The target is an SCP2 domain-containing protein from Bacillota.

Target sequence: MTKESIPSAENFFQEYWKDAKTKEDGLAEELCGTLQFDFRPSEDGVFVIRVENGKLLPLERTAVPNPTMSIRVGFPDFYKVKIGEEKFWKLLLFRKVKISGDKSFTKNFAAAGIN

Starting nanobody, numbered sequentially along the chain: QVQLQESGGGLVQAGGSLRLSCAASERLTSNHVIGWFRQGPGKEREFAAAINMRNGKLYYADSVKGRFTISRDNDKNTVYLQMNSLKPDDTAVYYCAAIYYYGRDGLSPSDVDLYWGQGTQVTVSS

Computed backbone of the complex, before any changes:
Amino acid sequence: MTKESIPSAENFFQEYWKDAKTKEDGLAEELCGTLQFDFRPSEDGVFVIRVENGKLLPLERTAVPNPTMSIRVGFPDFYKVKIGEEKFWKLLLFRKVKISGDKSFTKNFAAAGIN
Amino acid sequence: QVQLQESGGGLVQAGGSLRLSCAASERLTSNHVIGWFRQGPGKEREFAAAINMRNGKLYYADSVKGRFTISRDNDKNTVYLQMNSLKPDDTAVYYCAAIYYYGRDGLSPSDVDLYWGQGTQVTVSS
């Protein structure tokens, strides 16, 4: 078994988007909105997943005004949660993450199996 | 949906003590983390102390370790913050918060809910 280092945010989100794209048929047919992952001020930057009529558009790197939902956090902390080495509630507790917007948007992602 | 009510705030001289209470409107389950947060003048709300209701683990900010103690009374559905050796820098509105996490992991925003109390003022005079 090889030890794996933390991937770059770019590599992580390219794989995340590819996986999400395979599951887009589970999204509500009229779902529209933007899910923003904001890792600024670090150079990891911003990733935006845009959905139009239940379909994922290509991954975007430019912050959008008034995203449907936005998660602001450091990428290393975010990644630790994704691999099970940290809990999201701990990031909330220690004020390491800020969430704004409509959480129901991500419930639609979860219903499609996009986590 | 749990509602939280803080009490016990007030004016106290530096070096003094206060005990804050956070009463929950419904029974707190093993899926709750109860925390105390504070917001000083001109500052952002920051973490002070918390208790994980599942395993009783306690968490403290470095700025309050050794001076503040969090505890619970499950029969009264209440969490307490004992604050000793108070300093003027401890002056803040203190908020109780409940984090409820669904299932096993809390891996995304949809896996958690966060509820805030209304806050209670603590003023420490020099």

All structures and binding effects described here are computed predictions, and none has been measured.

## Design 1: N52H+P109F

In the starting nanobody, the first reference, N52 of CDR2 grazes target W89. P109 of CDR3 rests against target M69, I71, F88 and I99 and has a backbone hydrogen bond to target K103. The N52H+P109F variant's engagement with the target likely remains about steady, so the reference stays. H52 settles against W89, while F109 adds target L35 and T106 but loses the hydrogen bond. The gains and the loss may offset each other.

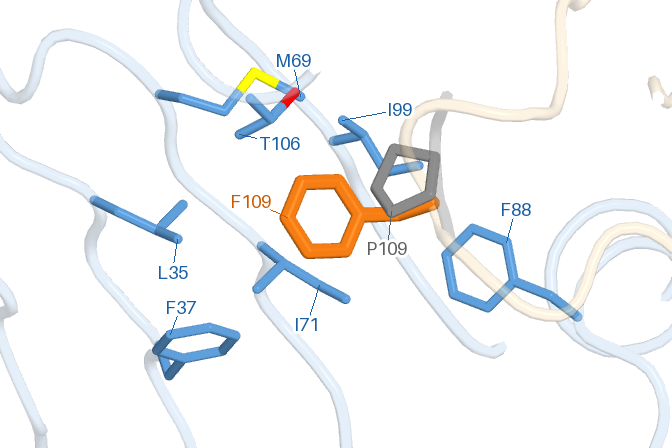
P109F is shown with target L35, F37, M69, I71, F88, I99 and T106, with the old side chain gray, the new one orange and target residues blue. Here and below, any dashes link polar atoms that lie close in one sampled model; the text counts only contacts that most of the models share.

## Design 2: V33L+G106I

Binder V33, in CDR1, lies against target W89 and L93, and G106, in CDR3, hydrogen-bonds backbone to backbone with target F88. Compared with the reference, V33L+G106I produces much looser predicted binding and is dropped. The variant cannot be placed reliably on the target. Either larger side chain might crowd the interface, particularly where glycine lets the backbones meet.

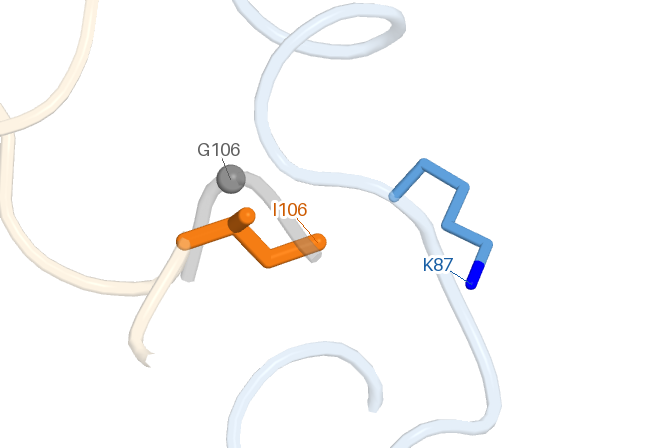
G106I is shown with target K87.

## Design 3: P109I+V112Y

Binder P109 sits among target M69, I71, F88 and I99, and V112 of CDR3 meets target F88, W89 and L92. Each has a backbone hydrogen bond to target K103. Against the reference, P109I+V112Y likely loses on binding and is set aside. Isoleucine keeps proline's hydrophobic partners but not its hydrogen bond. Y112 trades W89 for packing with target I99 and K103. Either loss could be responsible.

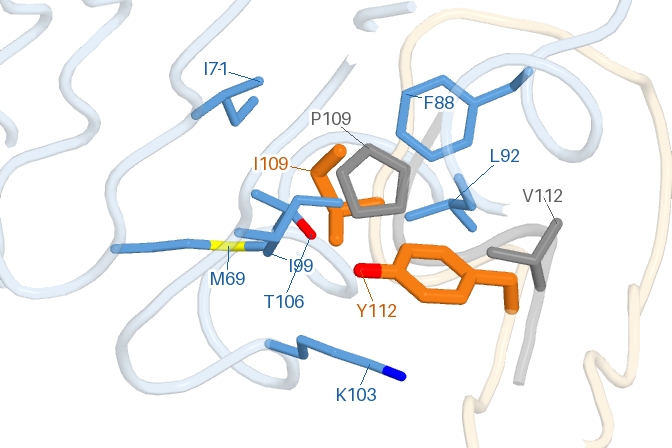
P109I and V112Y are shown with target M69, I71, F88, L92, I99, K103 and T106.

## Design 4: Y101L+S108N

Within CDR3, Y101 leans on target W89 and S108 brushes target F88. With Y101L+S108N, predicted binding improves, and this design becomes the reference. L101 preserves the W89 contact, N108 lightly touches target K82, F88 and N115, and binder G106 gains a backbone hydrogen bond with W89. The loop may be seated better, although neither mutation can be credited alone.

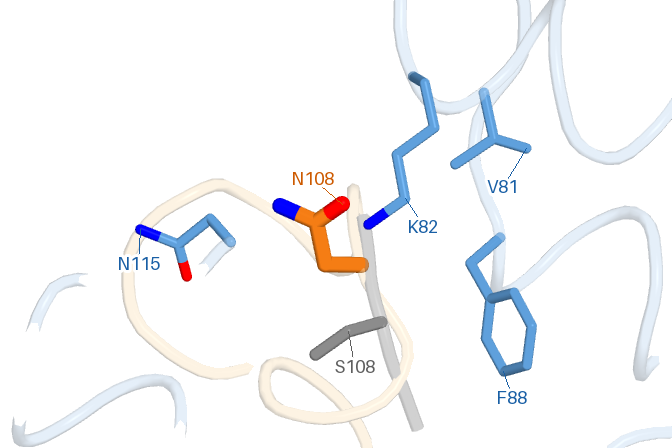
S108N is shown with target V81, K82, F88 and N115.

## Design 5: V33A+P109A

In the new reference, binder V33 contacts target W89, and P109 contacts target I71 and F88. Built on it, V33A+P109A is predicted to be by far the weaker binder and is discarded. No dependable bound arrangement emerges. Both mutations remove nonpolar surface, and alanine at 33 may be too short to support W89, but their effects are not separated.

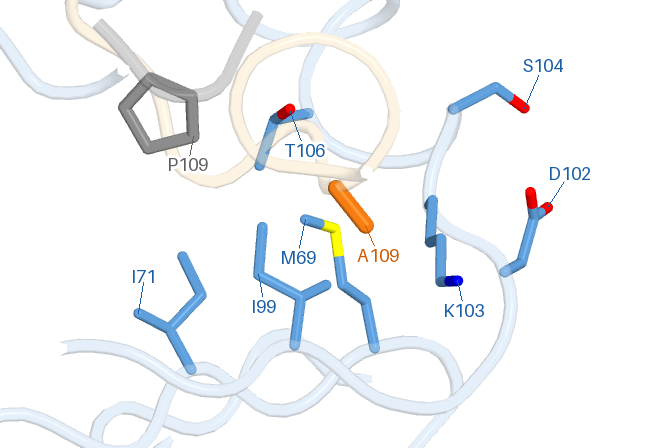
P109A, with the variant laid onto the earlier design's pose, is shown with target M69, I71, I99, D102, K103, S104 and T106.

## Design 6: Y59K+I99M

Binder Y59, in CDR2, lies against target W89, and binder I99, in CDR3, against target L93. For the Y59K+I99M variant, binding probably deteriorates sharply, and the reference stands. K59 leaves W89 and only skims target F94. M99 reaches target W89, L92 and L93, while binder V112 loses target F88. Replacing an aromatic ring with a flexible, charged chain beside tryptophan plausibly costs more than methionine returns.

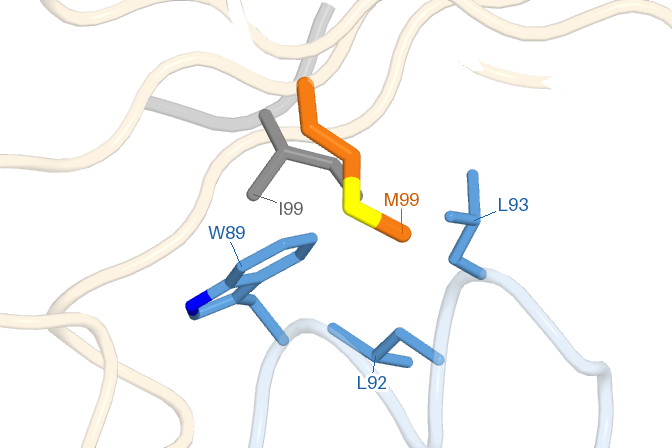
I99M is shown with target W89, L92 and L93.

## Design 7: N52H+P109A

Binder N52 is only marginally in contact with target W89, while P109 rests on target I71 and F88. The N52H+P109A variant's engagement with the target likely intensifies, making it the new reference. H52 packs against W89, A109 retains F88, and binder D105 gains contact with target K87. Histidine may offer the tryptophan a broader face, and alanine may let the loop relax. Since P109A is tolerated here, V33A becomes the likelier liability in design 5.

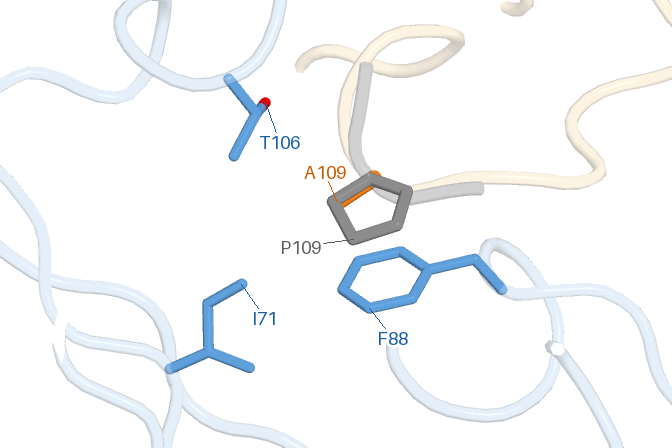
P109A is shown with target I71, F88 and T106.

## Design 8: N108R+A109P

Binder N108 lightly touches target V81, K82, F88 and N115, and A109 meets F88. Relative to the reference, N108R+A109P produces looser predicted binding and is not kept. R108 packs against N115 and hydrogen-bonds to it, and proline recovers target I71. These added contacts do not explain the decline. Positive charge near K82 or a stiffer loop might contribute.

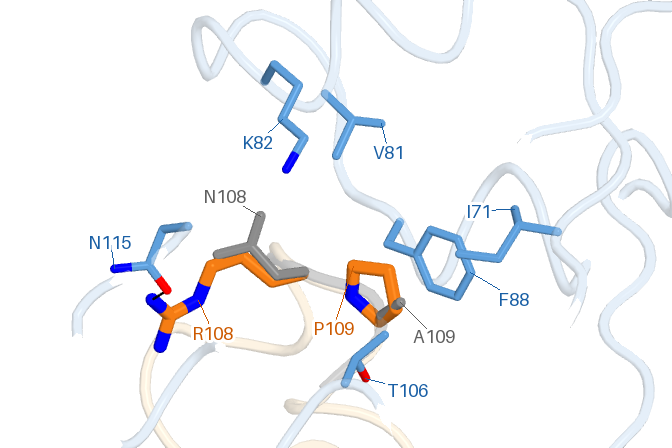
A109P and N108R are shown with target I71, V81, K82, F88, T106 and N115.

## Design 9: N108F+V112E

Binder N108 sits loosely near target V81, K82, F88 and N115, whereas V112 nestles against target F88, W89 and L92. Against the reference, N108F+V112E likely loses heavily on binding and is dropped. Its position on the target is too uncertain to assign contacts. Burying a carboxylate among hydrophobic residues is a probable cost, though the bulk of F108 may also matter.

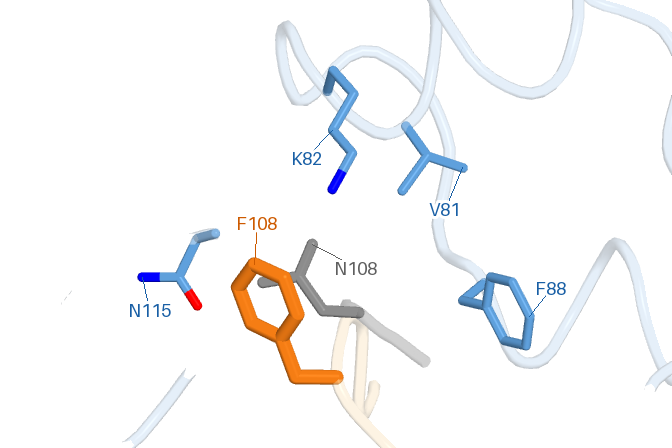
N108F, with the variant laid onto the earlier design's pose, is shown with target V81, K82, F88 and N115.

## Design 10: A50V+Y59H

In CDR2, A50 contacts target L93 and Y59 contacts target W89. With A50V+Y59H, predicted binding worsens greatly, leaving the reference in place. The modelling yields no trustworthy complex. Valine may not fit where a methyl group meets L93, and the smaller, more polar histidine may cover W89 poorly.

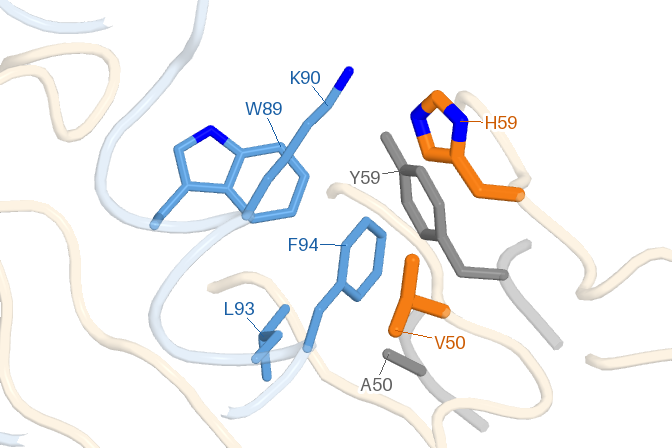
Y59H and A50V are shown with target W89, K90, L93 and F94.

## Design 11: Y100K+R104E

In CDR3, Y100 has no persistent target contact, and R104 just reaches target K87 and N115. Built from the reference, Y100K+R104E is predicted to be neither appreciably stronger nor weaker as a binder, and it is not adopted. K100 remains out of contact, and E104 only brushes K87. Both positions seem peripheral, since even a charge reversal near that lysine brings no evident benefit.

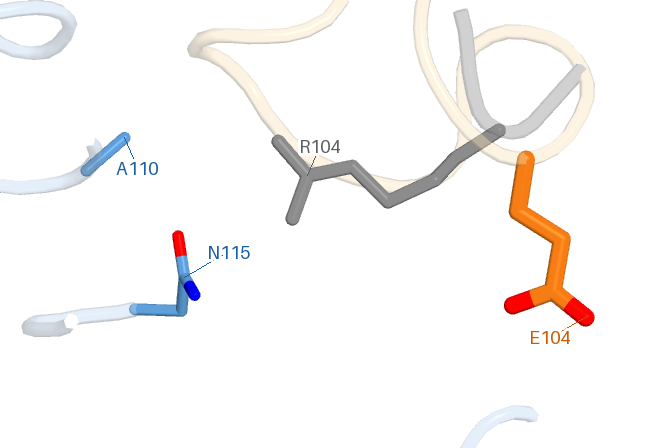
R104E is shown with target A110 and N115.

## Design 12: Y102F+D113N

Binder Y102 and D113, both in CDR3, each graze target K107. For the Y102F+D113N variant, binding probably deteriorates markedly, so it is discarded. Neither new residue holds a target contact. Backbone hydrogen bonds also vanish, from binder D105 to target W89 and from G106 to target F88 and W89. The removed hydroxyl or negative charge may help organize the loop despite little direct contact.

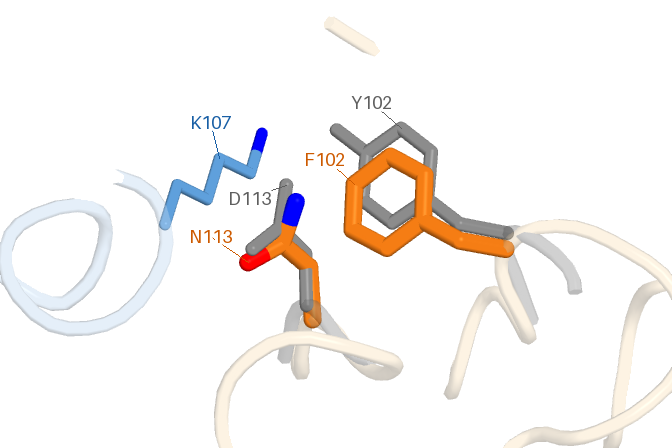
D113N and Y102F are shown with target K107.

## Design 13: Y59F+I99L

Binder Y59 meets target W89, and binder I99 meets target L93. The Y59F+I99L variant's engagement with the target likely remains about steady, and the reference is retained. F59 keeps W89 and adds target F94, L99 touches both W89 and L93, and binder V112 loses target F88. Taken with the lysine and histidine variants, this suggests that position 59 needs a hydrophobic ring more than a hydroxyl.

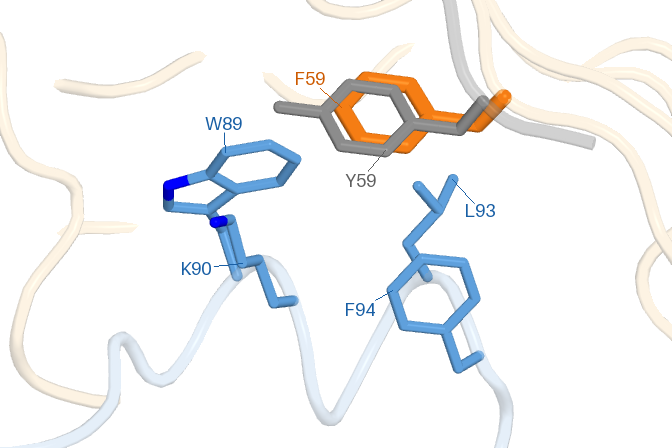
Y59F is shown with target W89, K90, L93 and F94.

## Design 14: G106A+L107V

Binder G106 hydrogen-bonds to the backbone of target F88 and W89. Its neighbor L107 lies against target K87 and also bonds to the F88 backbone. Compared with the reference, G106A+L107V produces looser predicted binding and is set aside. Both new residues make only glancing contacts, and those hydrogen bonds disappear. Binder D105 also loses its hold on K87 and W89, and S110 its packing with target T106. An added methyl or a branch near the backbone probably disturbs the loop's close approach.

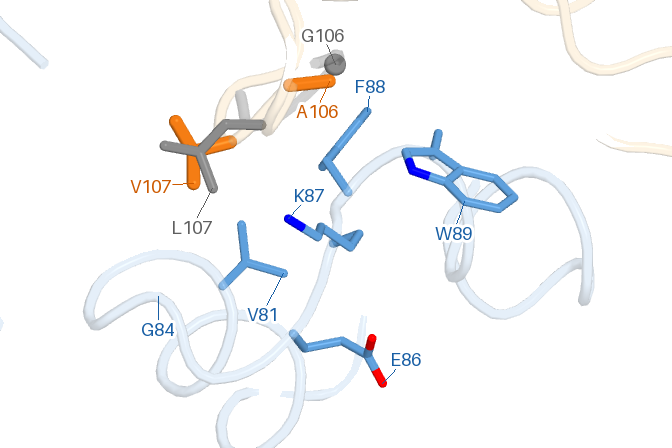
L107V and G106A are shown with target V81, G84, E86, K87, F88 and W89.

## Design 15: H52Y+V112I

Binder H52 rests on target W89, and V112 on target F88, W89 and L92. Against the reference, H52Y+V112I likely loses by a wide margin on binding and is not kept. Y52 has no lasting contact, and I112 keeps F88 and L92 but not W89. Binder Y59 gains target K90, but the backbone hydrogen bonds from D105 and G106 to W89 and from L107 to F88 are lost. Extra bulk around W89 may displace CDR3.

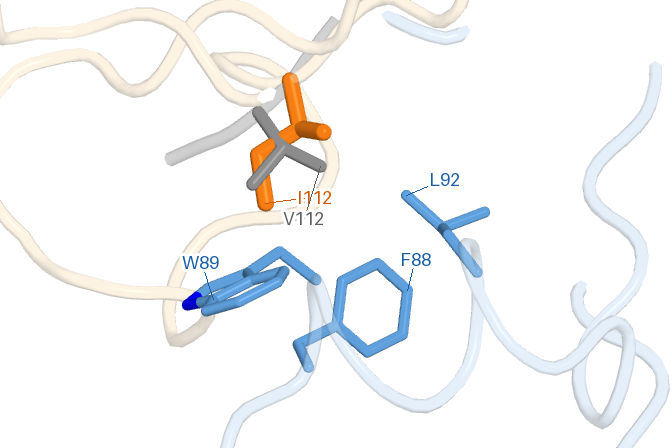
V112I is shown with target F88, W89 and L92.

## Design 16: Y102W+G106D

Binder Y102 skims target K107, while G106 pairs with the backbone of target F88 and W89. With Y102W+G106D, predicted binding worsens severely, and the reference stands. W102 has no stable contact, and D106 merely brushes target V81 and F88. The backbone hydrogen bonds of binder positions 105 to 107 are lost, as is the packing of S110 with target T106. As with isoleucine and alanine, the result suggests that position 106 has no room for a side chain, although each came with a second mutation.

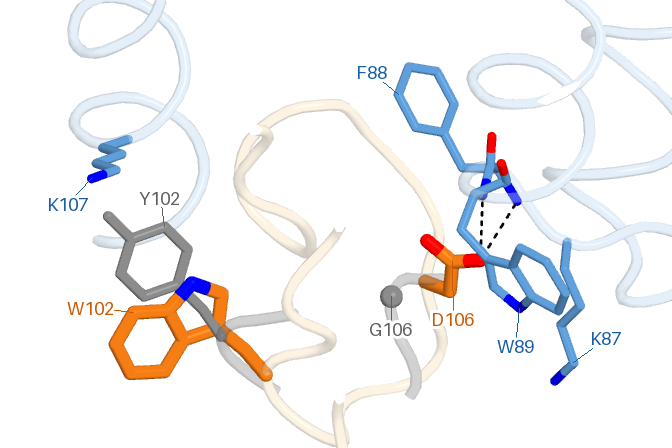
G106D and Y102W are shown with target K87, F88, W89 and K107.

## Design 17: V33P+V112I

Binder V33 and V112 both contact target W89, and V112 also meets target F88 and L92. Built from the reference, V33P+V112I is predicted to be much the weaker binder and is dropped. No credible placement on the target is found. Proline may distort the backbone at 33, and isoleucine may overfill the space at 112, as design 15 also suggests.

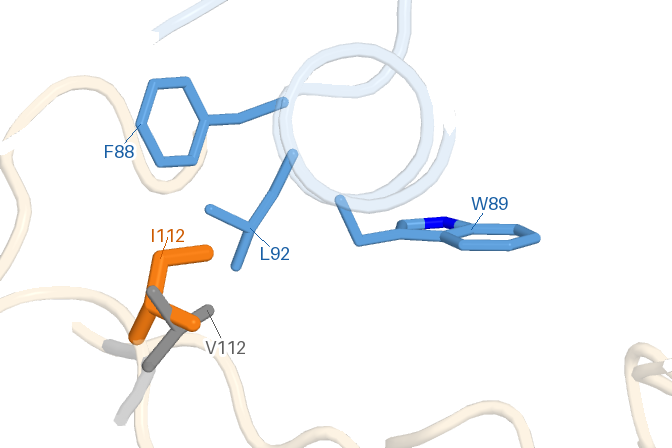
V112I is shown with target F88, W89 and L92.

## What the target asks of a binder

Design 7 is the best overall, carrying N52H+Y101L+S108N+P109A. It is predicted to bind better than the starting nanobody, and its interface is modelled with moderate confidence.

Final sequence: QVQLQESGGGLVQAGGSLRLSCAASERLTSNHVIGWFRQGPGKEREFAAAIHMRNGKLYYADSVKGRFTISRDNDKNTVYLQMNSLKPDDTAVYYCAAIYLYGRDGLNASDVDLYWGQGTQVTVSS

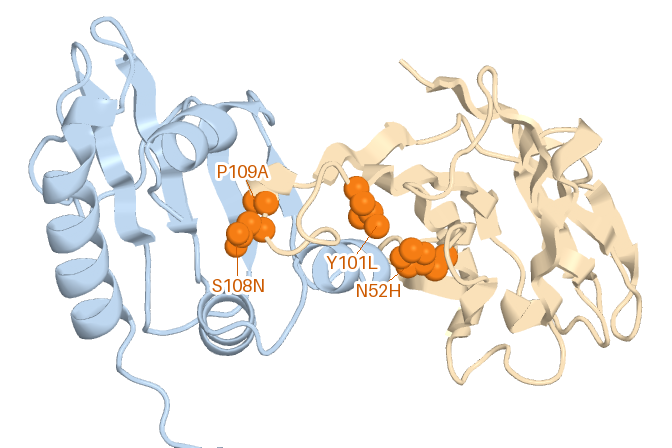
The whole final complex is shown with the target pale blue, the binder pale orange and the side chains that differ from the start as orange spheres.

The predictions favor a close hydrophobic fit around the target's helical F88, W89, L92, L93 and F94. Binder V33, H52, Y59, L101 and V112 surround W89, while A50 and I99 meet L93. Framework F37, F47, R45 and W116, never varied, extend the interface across target L93 to R95.

Because mutations come in pairs, individual preferences are inferences. They point to valine at binder positions 33 and 112, histidine at 52, tyrosine or phenylalanine at 59, isoleucine or leucine at 99, and leucine at 101. Small residues appear to suit 50 and 109, and asparagine 108. Glycine at 106, between D105 and L107, seems to let CDR3 hydrogen-bond to the backbone of target F88 and W89. Y102 and D113 are best retained, whereas 100 and 104 appear permissive.

The predictions argue against any side chain at 106, charge at 59 or 112, and changes of size at 33 or 112. Added side-chain contacts do not by themselves improve predicted binding, and every design seen to lose backbone hydrogen bonds to F88 or W89 fares worse.